Scientist: The target is a bacterial antibiotic biosynthesis monooxygenase: MNIEYGFQATMTAKEGKADELVELLLSGPTVGPSAHEGCLVFLVSRSATQPDVVHLVEGWVSEEVHHAVFDDPESQGYIARFAELVADSTYADFVPLGGKAILAQATSVSATGR

The starting design is a nanobody: QWQLVESGGGLVQAGGSLRLSCTASGFTVSKVIMGWYRQTAGNEREWVAFIFSNGTISYADSVKGRFTISRDNAKNTVYLQMNSLKPEDTAVYYCAAGTYSSIYYFGYWGQGTPVTVSS

The predicted pose of the binder on its target:
């Protein structure tokens, strides 16, 4: 599969909310919208120097797949939670050209599907 | 150029109603996520309501049952009907638009329309 759609977000958490913001972002690829097979990159990083700043890089098989996943009513609760955690954000859209990515080993969400 | 123009703010007594409008140009409101935020003095902007491109809607707990977001695609306009207004609803109300790459905090904002709810 090729990454045909990508972007980054640099988010500033609301005061005291950075850990919760990171936890919510990391839930995406395990139990949230970014668990979808069309999500190929979902890298969450804390700023090494600014404790309230969180960086996110996303890569998807297509723009259409990404939009369809985030239009799903099940994604609305996930999206709405960021409104209480994020004070500001900046974004950059990418035109993916290629390169190397190592797929992170999936965090074990309960194998029982609960 | 993406532009959002809010209108309909003003002074209203507690228990009253206002309808805010947000007319978009440069993009189609049914193709993006549209939202309303508000900001009180000395505080960060707070989410109020979203309407997603497929028409589904989400509200902040503080406004559920009192506020209604809606969309008129023919006029490229989003509304916020605010009923049973309380003094704590006093804020500058912003219309915002987010592409799906900017869902975590929206990238396009109107100028804001002030709402004052007097007791």
């Amino acid at each position: 599969m090729n990454i045909e759609y990508g972007f980054q977000a640099t988010m500033t958490a609301k005061e005291g909310k950075a850990d919760e913001l990171v936890e919510l972002l990391l839930s995406g690829p395990t139990v949230g919208p970014s668990a979808h097979e069309g999500c190929l990159v979902f890298l969450v990083s804390r700023s090494a120097t600014q404790p309230d700043v969180v960086h996110l890089v996303e890569g998807w098989v297509s723009e259409e797949v990404h939009h369809a996943v985030f239009d799903d009513p099940e994604s609305q609760g996930y999206i709405a939670r960021f409104a209480e955690l994020v004070a500001d954000s900046t974004y950059a859209d990418f035109v993916p050209l290629g390169g190397k990515a190592i797929l992170a080993q999936a965090t074990s969400v309960s194998a029982t599907g609960r | 150029q993406w532009q959002l123009v809010e209108s309909g703010g003003g002074l209203v007594q507690a228990g009253g109603s206002l309808r805010l409008s947000c007319t978009a140009s440069g993009f189609t409101v049914s193709k993006v996520i549209m939202g309303w935020y508000r900001q009180t003095a000395g505080n960060e902007r707070e989410w109020v309501a979203f309407i997603f491109s497929n028409g589904t809607i989400s509200y902040a707990d503080s406004v559920k049952g009192r506020f209604t977001i809606s969309r008129d695609n023919a006029k490229n306009t989003v509304y916020l009907q605010m009923n049973s207004l309380k003094p704590e609803d006093t804020a500058v109300y912003y219309c915002a638009a987010g592409t799906y790459s900017s869902i975590y905090y929206f990238g396009y904002w109107g100028q804001g329309t002030p709402v004052t709810v007097s007791s």

How does it sit, numbering each chain sequentially rather than by an antibody scheme?

Colleague: All structures and outcomes here are computed from modelled interfaces, not measured. The binder's CDR3, from Tyr100 to Tyr105, lies against the target's strands and helices. Its framework Trp47 and CDR2 residues Phe50, Phe52, Asn54 and Thr56 follow the target's largely helical stretch from Asp71 to Ala80.

Scientist: Taking that as the parent sequence, what does Y100L do?

Colleague: It ranks worse. Binder Tyr100 rests against target His66, His67, Phe70 and Asp71, and hydrogen-bonds to Asp71. The leucine variant cannot be placed reliably, so I can only infer that the broad ring or its hydroxyl is missed.

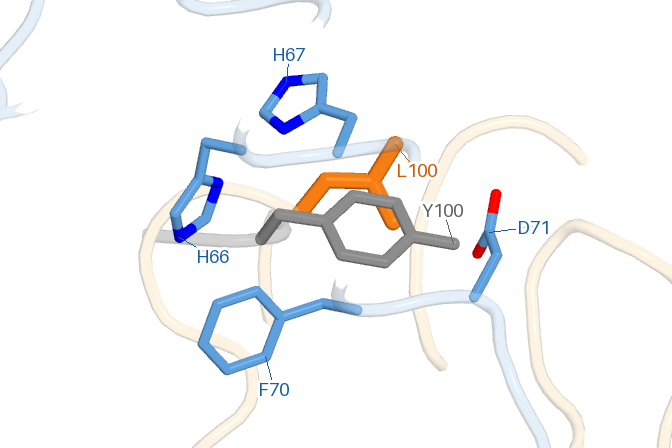
Y100L beside target His66, His67, Phe70 and Asp71, with the old side chain gray, the new one orange and target residues blue. Here and below, any dashes link polar atoms that lie close in one sampled model; some don't hold up in repeat predictions, and the text doesn't count them.

Scientist: What about F50W+Y100W+Y104R?

Colleague: That is predicted to be deleterious. In the parent, Phe50 touches target Ile79, while Tyr104 sits among target Met11, Leu25, Leu56, Tyr78 and Phe82. The variant has no dependable pose. Larger rings at 50 and 100 might crowd the interface, and arginine brings charge into a greasy pocket, but this step cannot separate them.

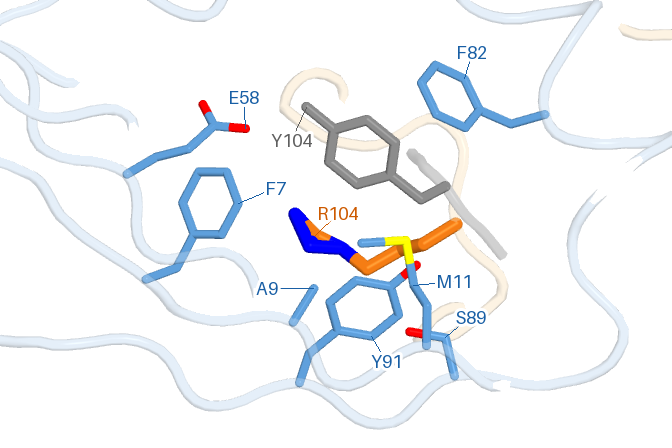
Y104R, laid onto the parent's pose, near target Phe7, Met11, Glu58 and Phe82.

Scientist: And Y104W alone?

Colleague: It is less likely to bind, by the model. Besides filling that pocket, binder Tyr104 hydrogen-bonds to target Glu58. Tryptophan is wider and lacks the hydroxyl, either of which could matter, though its placement is uncertain.

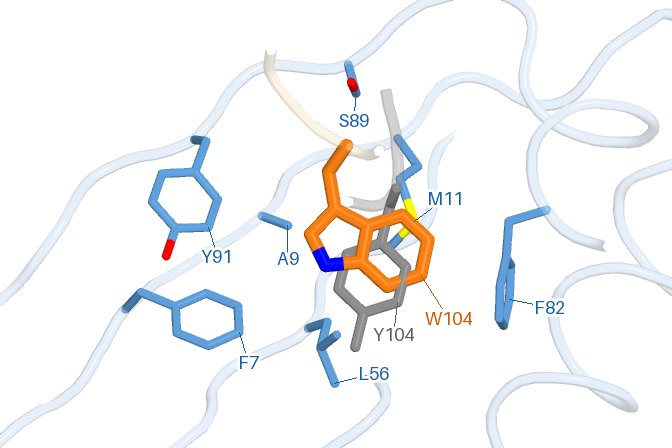
Y104W among target Phe7, Met11, Leu56 and Phe82.

Scientist: How does S102I fare?

Colleague: It ranks worse. Binder Ser102 lies against target Tyr91, and no convincing arrangement emerges with isoleucine. Perhaps a side chain that branches so near the backbone is awkward in this loop.

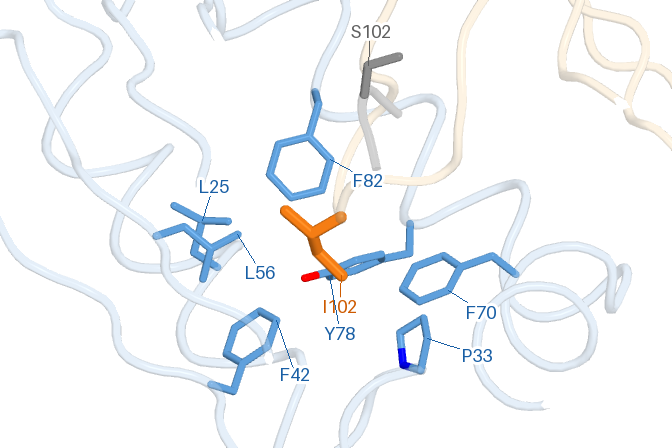
S102I, laid onto the parent's pose, near target Leu25, Phe42, Phe70 and Phe82.

Scientist: What happens with N54T+T56E+I103V?

Colleague: The set is predicted to be neutral, so the parent stays. Binder residue 54 still touches target Asp71, and Glu56 keeps target Pro73 while adding Gln76. Valine at 103 meets target Phe70 and Ile79 as isoleucine did, suggesting that a slightly smaller hydrophobic group can serve.

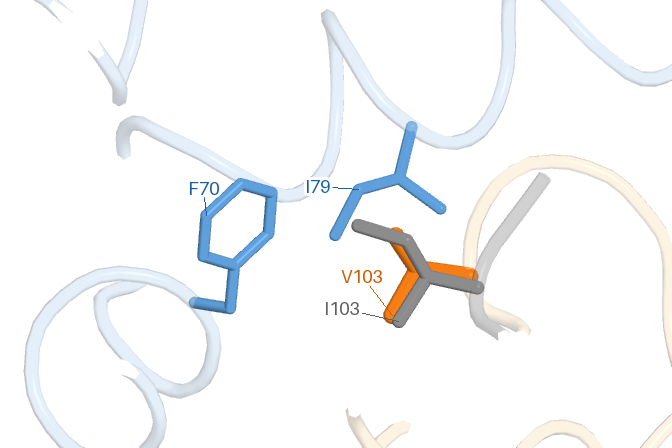
I103V beside target Phe70 and Ile79.

Scientist: And Y104R by itself?

Colleague: It is predicted to destabilize the complex. Arginine could in principle pair with target Glu58, but no trustworthy pose supports that. The mostly nonpolar surroundings of binder Tyr104 probably suit a ring better than a charge.

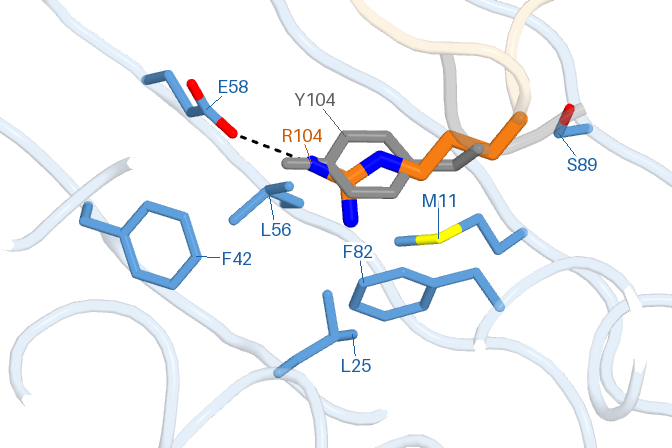
Y104R among target Met11, Leu25, Leu56, Glu58 and Phe82.

Scientist: What does S102Q do?

Colleague: It ranks better and becomes the parent sequence. Binder Gln102 still lies against target Tyr91 and adds a backbone hydrogen bond to it. Unlike isoleucine, glutamine is polar and unbranched near the backbone, which may let the loop settle against the strand.

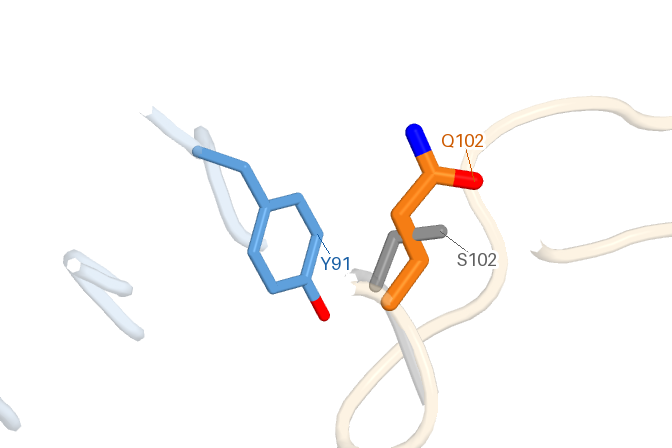
S102Q beside target Tyr91.

Scientist: What about K31R, in CDR1?

Colleague: The ranking is essentially unchanged, and lysine stays. Neither side chain makes a lasting target contact, so exchanging one positive charge for another seems to matter little.

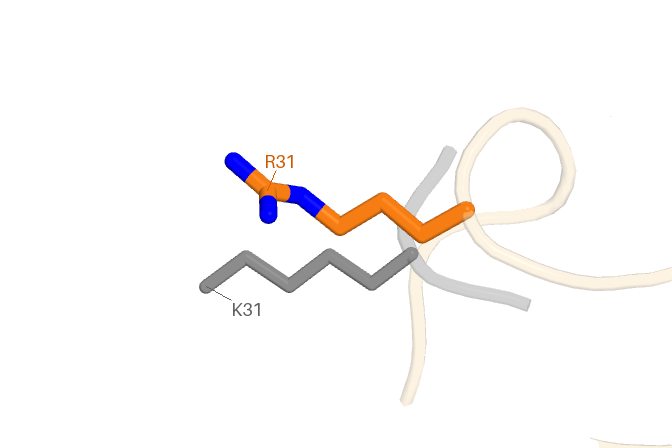
K31R, with no target residue close enough to draw.

Scientist: And N54R+S101Y+I103Q?

Colleague: That ranks far worse. In the parent, Asn54 touches target Asp71, Ser101 sits by target Phe7, and Ile103 covers target Phe70 and Ile79. The variant's pose is unresolved. Extra bulk at 54 or 101, or a polar amide on the hydrophobic patch, could each be responsible.

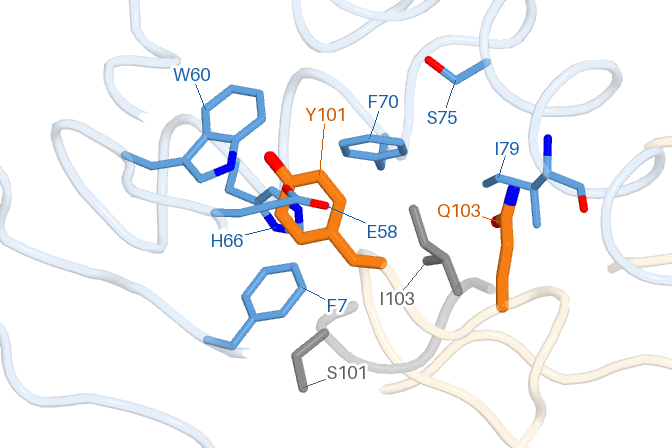
S101Y and I103Q, laid onto the parent's pose, near target Phe7, His66, Phe70 and Ile79.

Scientist: How does S58L fare?

Colleague: It is predicted to be strongly beneficial and is carried forward. Binder Ser58, in CDR2, hydrogen-bonds to target Gln76; leucine gives up that bond but keeps the contact. Elsewhere, binder Trp47 gains a hydrogen bond to target Glu84, Asn54 gains one to target Gln76, and Thr56 also comes against that glutamine. The larger nonpolar side chain may seat this whole face better along the helix.

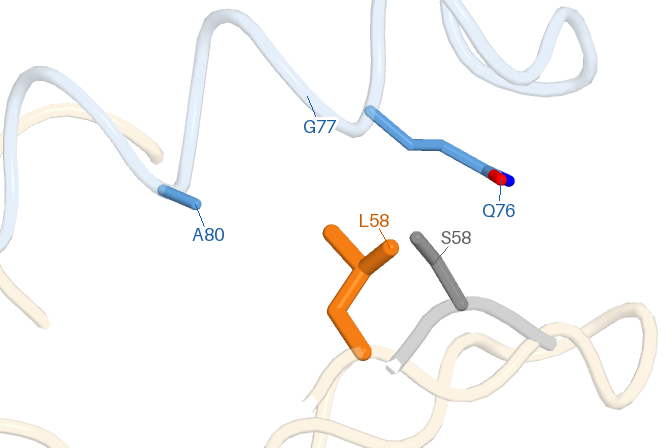
S58L beside target Gln76, Gly77 and Ala80.

Scientist: What does K31R do on this parent?

Colleague: Again it is predicted to be neutral and is not kept. Binder Arg31 only grazes target His67, where lysine had no regular partner.

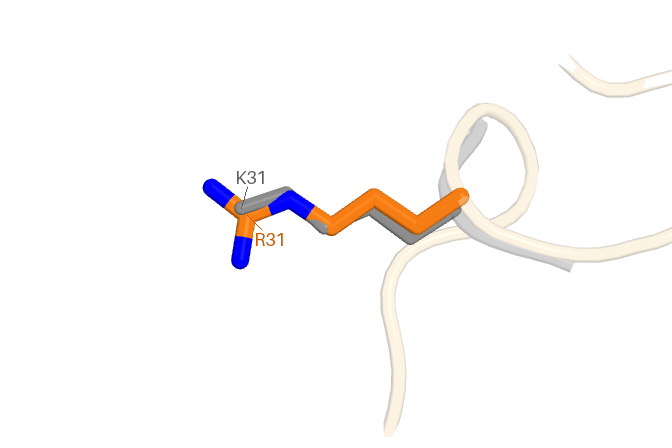
K31R, with no target residue within drawing distance.

Scientist: And S101N?

Colleague: It ranks level with the parent, so serine stays. Both residues touch target Phe7, and asparagine adds hydrogen bonds to target Tyr5 and Asp93. Those may merely repay the cost of taking polar groups out of water.

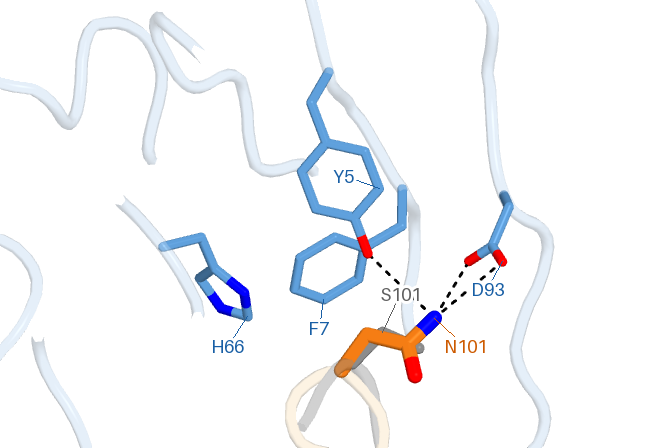
S101N among target Tyr5, Phe7, His66 and Asp93.

Scientist: What about Y105G?

Colleague: It is about as likely to bind, by the model, and the parent is unchanged. Binder Tyr105 lies along target Val86 through Ser89 and hydrogen-bonds to the Ala87 backbone. Glycine loses all that but keeps the backbone bond to target Tyr91, while binder Tyr104 picks up target Phe7. The main chain seems to matter more here than the ring.

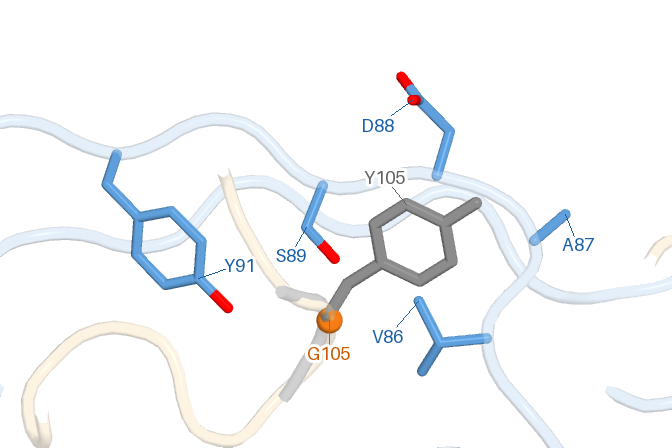
Y105G beside target Val86, Ala87, Asp88, Ser89 and Tyr91.

Scientist: What comes of I33W+Y100K+S101L?

Colleague: It is predicted to destabilize the complex greatly. Binder Trp33 leans on target Ile79, which isoleucine only brushed. Residue 100 leaves target His67 and Phe70 for Tyr5, Tyr91 and a salt bridge with Asp93, while residue 101 moves from target Phe7 to Phe70. In this shifted pose, binder Gln102 bonds to target Glu58, but Ile103 loses target Phe70 and Ile79, and Tyr104 loses target Leu25. The new polar links apparently cannot replace that packing, though no single replacement can be blamed.

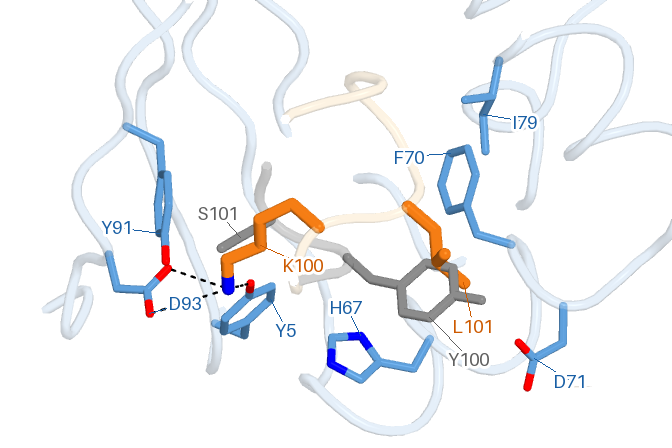
S101L and Y100K, with the old binder laid onto the new pose, near target Tyr5, Phe70, Tyr91 and Asp93.

Scientist: And Y104L?

Colleague: It ranks far worse. Binder Leu104 touches target Ile79 instead of occupying the pocket and bonding to Glu58. The pose shifts: binder Tyr105 gains packing against target Tyr91, but Trp47, Ser101 and Gln102 lose target Ala80, Phe7 and Tyr91 respectively. Taken with tryptophan and arginine, this suggests that tyrosine anchors the binder through both its shape and its hydroxyl.

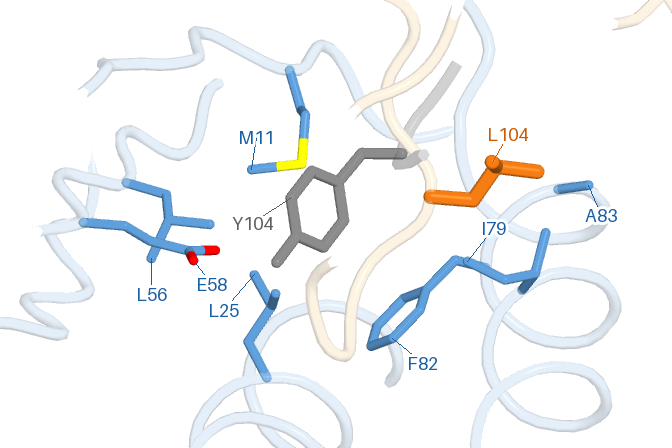
Y104L with target Met11, Leu25, Glu58, Ile79 and Phe82.

Scientist: How about T56G+Y105G+G107P?

Colleague: Together they are predicted to stabilize the complex, and all three enter the parent sequence. Binder Gly56 loses threonine's hydrogen bond to target Gln76 and scarcely reaches it. Gly105 sheds the ring's contacts but keeps its backbone bond to target Tyr91, and Pro107 rests on that same tyrosine, where glycine had no stable contact. Binder Tyr104 adds a backbone bond to target Ser89. Proline may also stiffen the loop, but only Y105G has appeared alone, and it was neutral, so the credit belongs to the set.

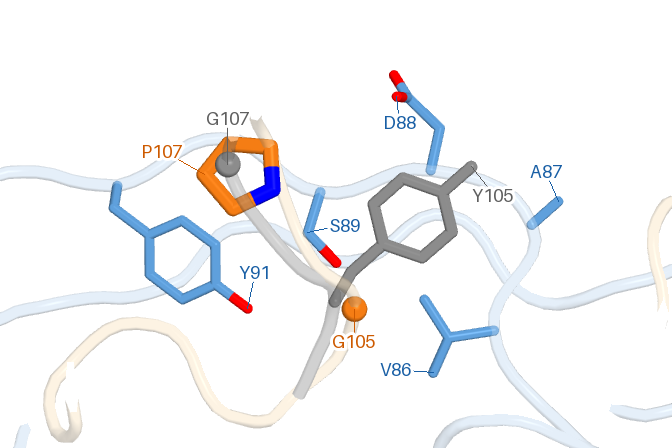
Y105G and G107P beside target Val86, Ala87, Asp88, Ser89 and Tyr91.

Scientist: What does I33F+N54R+L58T do?

Colleague: It is predicted to be strongly deleterious. Binder Phe33 loses the faint touch on target Ile79. Arg54 forms a salt bridge with target Asp71 but gives up asparagine's hydrogen bonds to the Asp71 backbone and Gln76. Thr58 still meets target Gln76. Although binder Phe52 gains target Phe70, Trp47 loses its bond to target Glu84 and Pro107 leaves target Tyr91. The seating that came with Leu58 may be undone, but the three effects are entangled.

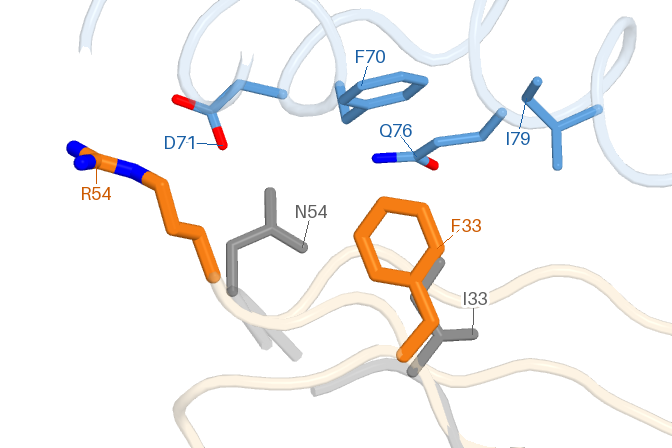
N54R and I33F near target Phe70, Asp71, Gln76 and Ile79.

Scientist: And I103W?

Colleague: It ranks worse. Binder Trp103 keeps target Phe70 and Ile79 and adds Tyr78 and Phe82. Binder Gln102 gains a backbone bond to target Tyr91, while Tyr104 gains target Phe7 but loses its backbone bond to Ser89. The contacts do not clearly explain the result; the bulky ring may strain the loop.

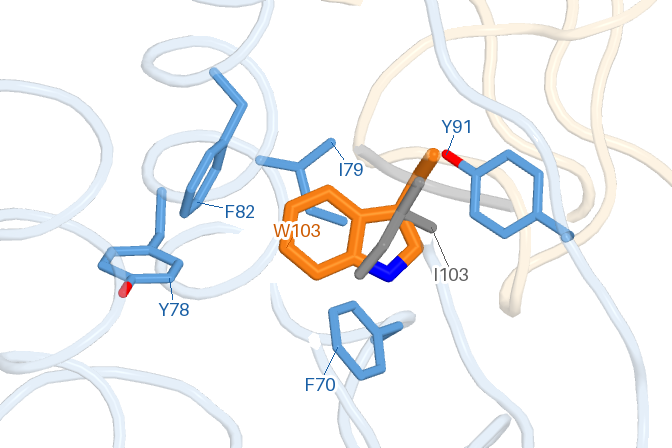
I103W among target Phe70, Tyr78, Ile79, Phe82 and Tyr91.

Scientist: What about F52Q?

Colleague: By the model, it is far less likely to bind. Binder Phe52 lies on target Gln76 and Ile79. Glutamine keeps Gln76 and hydrogen-bonds to target Ser75 and the Phe70 backbone, but leaves Ile79. Binder Gln102 gains a backbone bond to target Tyr91, yet Trp47 and Asn54 lose their bonds to target Glu84 and Gln76, and Phe50 loses target Ala83. The ring probably helps hold this face against the helix.

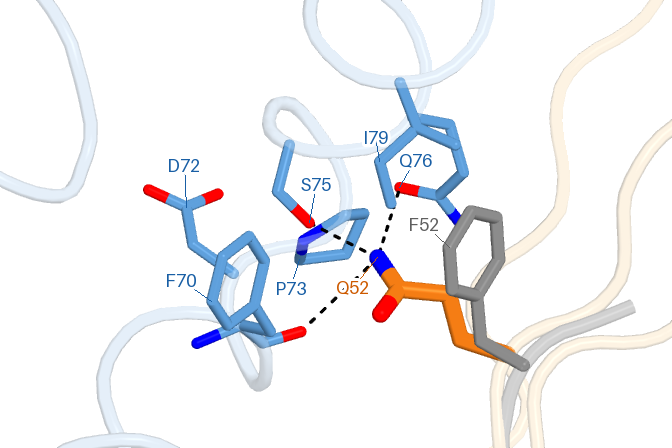
F52Q beside target Phe70, Ser75, Gln76 and Ile79.

Scientist: Which design ranks best overall?

Colleague: The one carrying T56G+S58L+S102Q+Y105G+G107P, which ranks far better than the start and has a confidently predicted interface: QWQLVESGGGLVQAGGSLRLSCTASGFTVSKVIMGWYRQTAGNEREWVAFIFSNGGILYADSVKGRFTISRDNAKNTVYLQMNSLKPEDTAVYYCAAGTYSQIYGFPYWGQGTPVTVSS

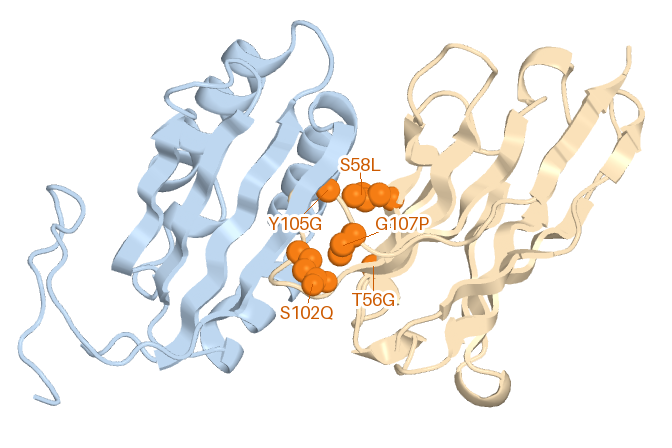
The whole complex, with the target pale blue, the binder pale orange and side chains that differ from the start as orange spheres.

Scientist: So what does this target want from a binder?

Colleague: In the binder's CDR3, the predictions favor tyrosine at 104, filling the hydrophobic pocket and bonding to target Glu58. They favor a modest aliphatic residue at 103 against target Phe70 and Ile79, tyrosine at 100, and a small polar residue at 101. Around target Tyr91, they prefer glutamine at 102 and backbone bonding from 104 and 105, with glycine at 105 and proline at 107 favored in combination with glycine at 56.

Along the target helix, they favor leucine at binder position 58 and a hydrophobic face of Trp47, Phe50 and Phe52, with Asn54 supplying hydrogen bonds. They argue against replacing Tyr104, putting leucine at 100 or isoleucine at 102, enlarging 103 to tryptophan, and trading hydrophobic packing for extra hydrogen bonds or salt bridges.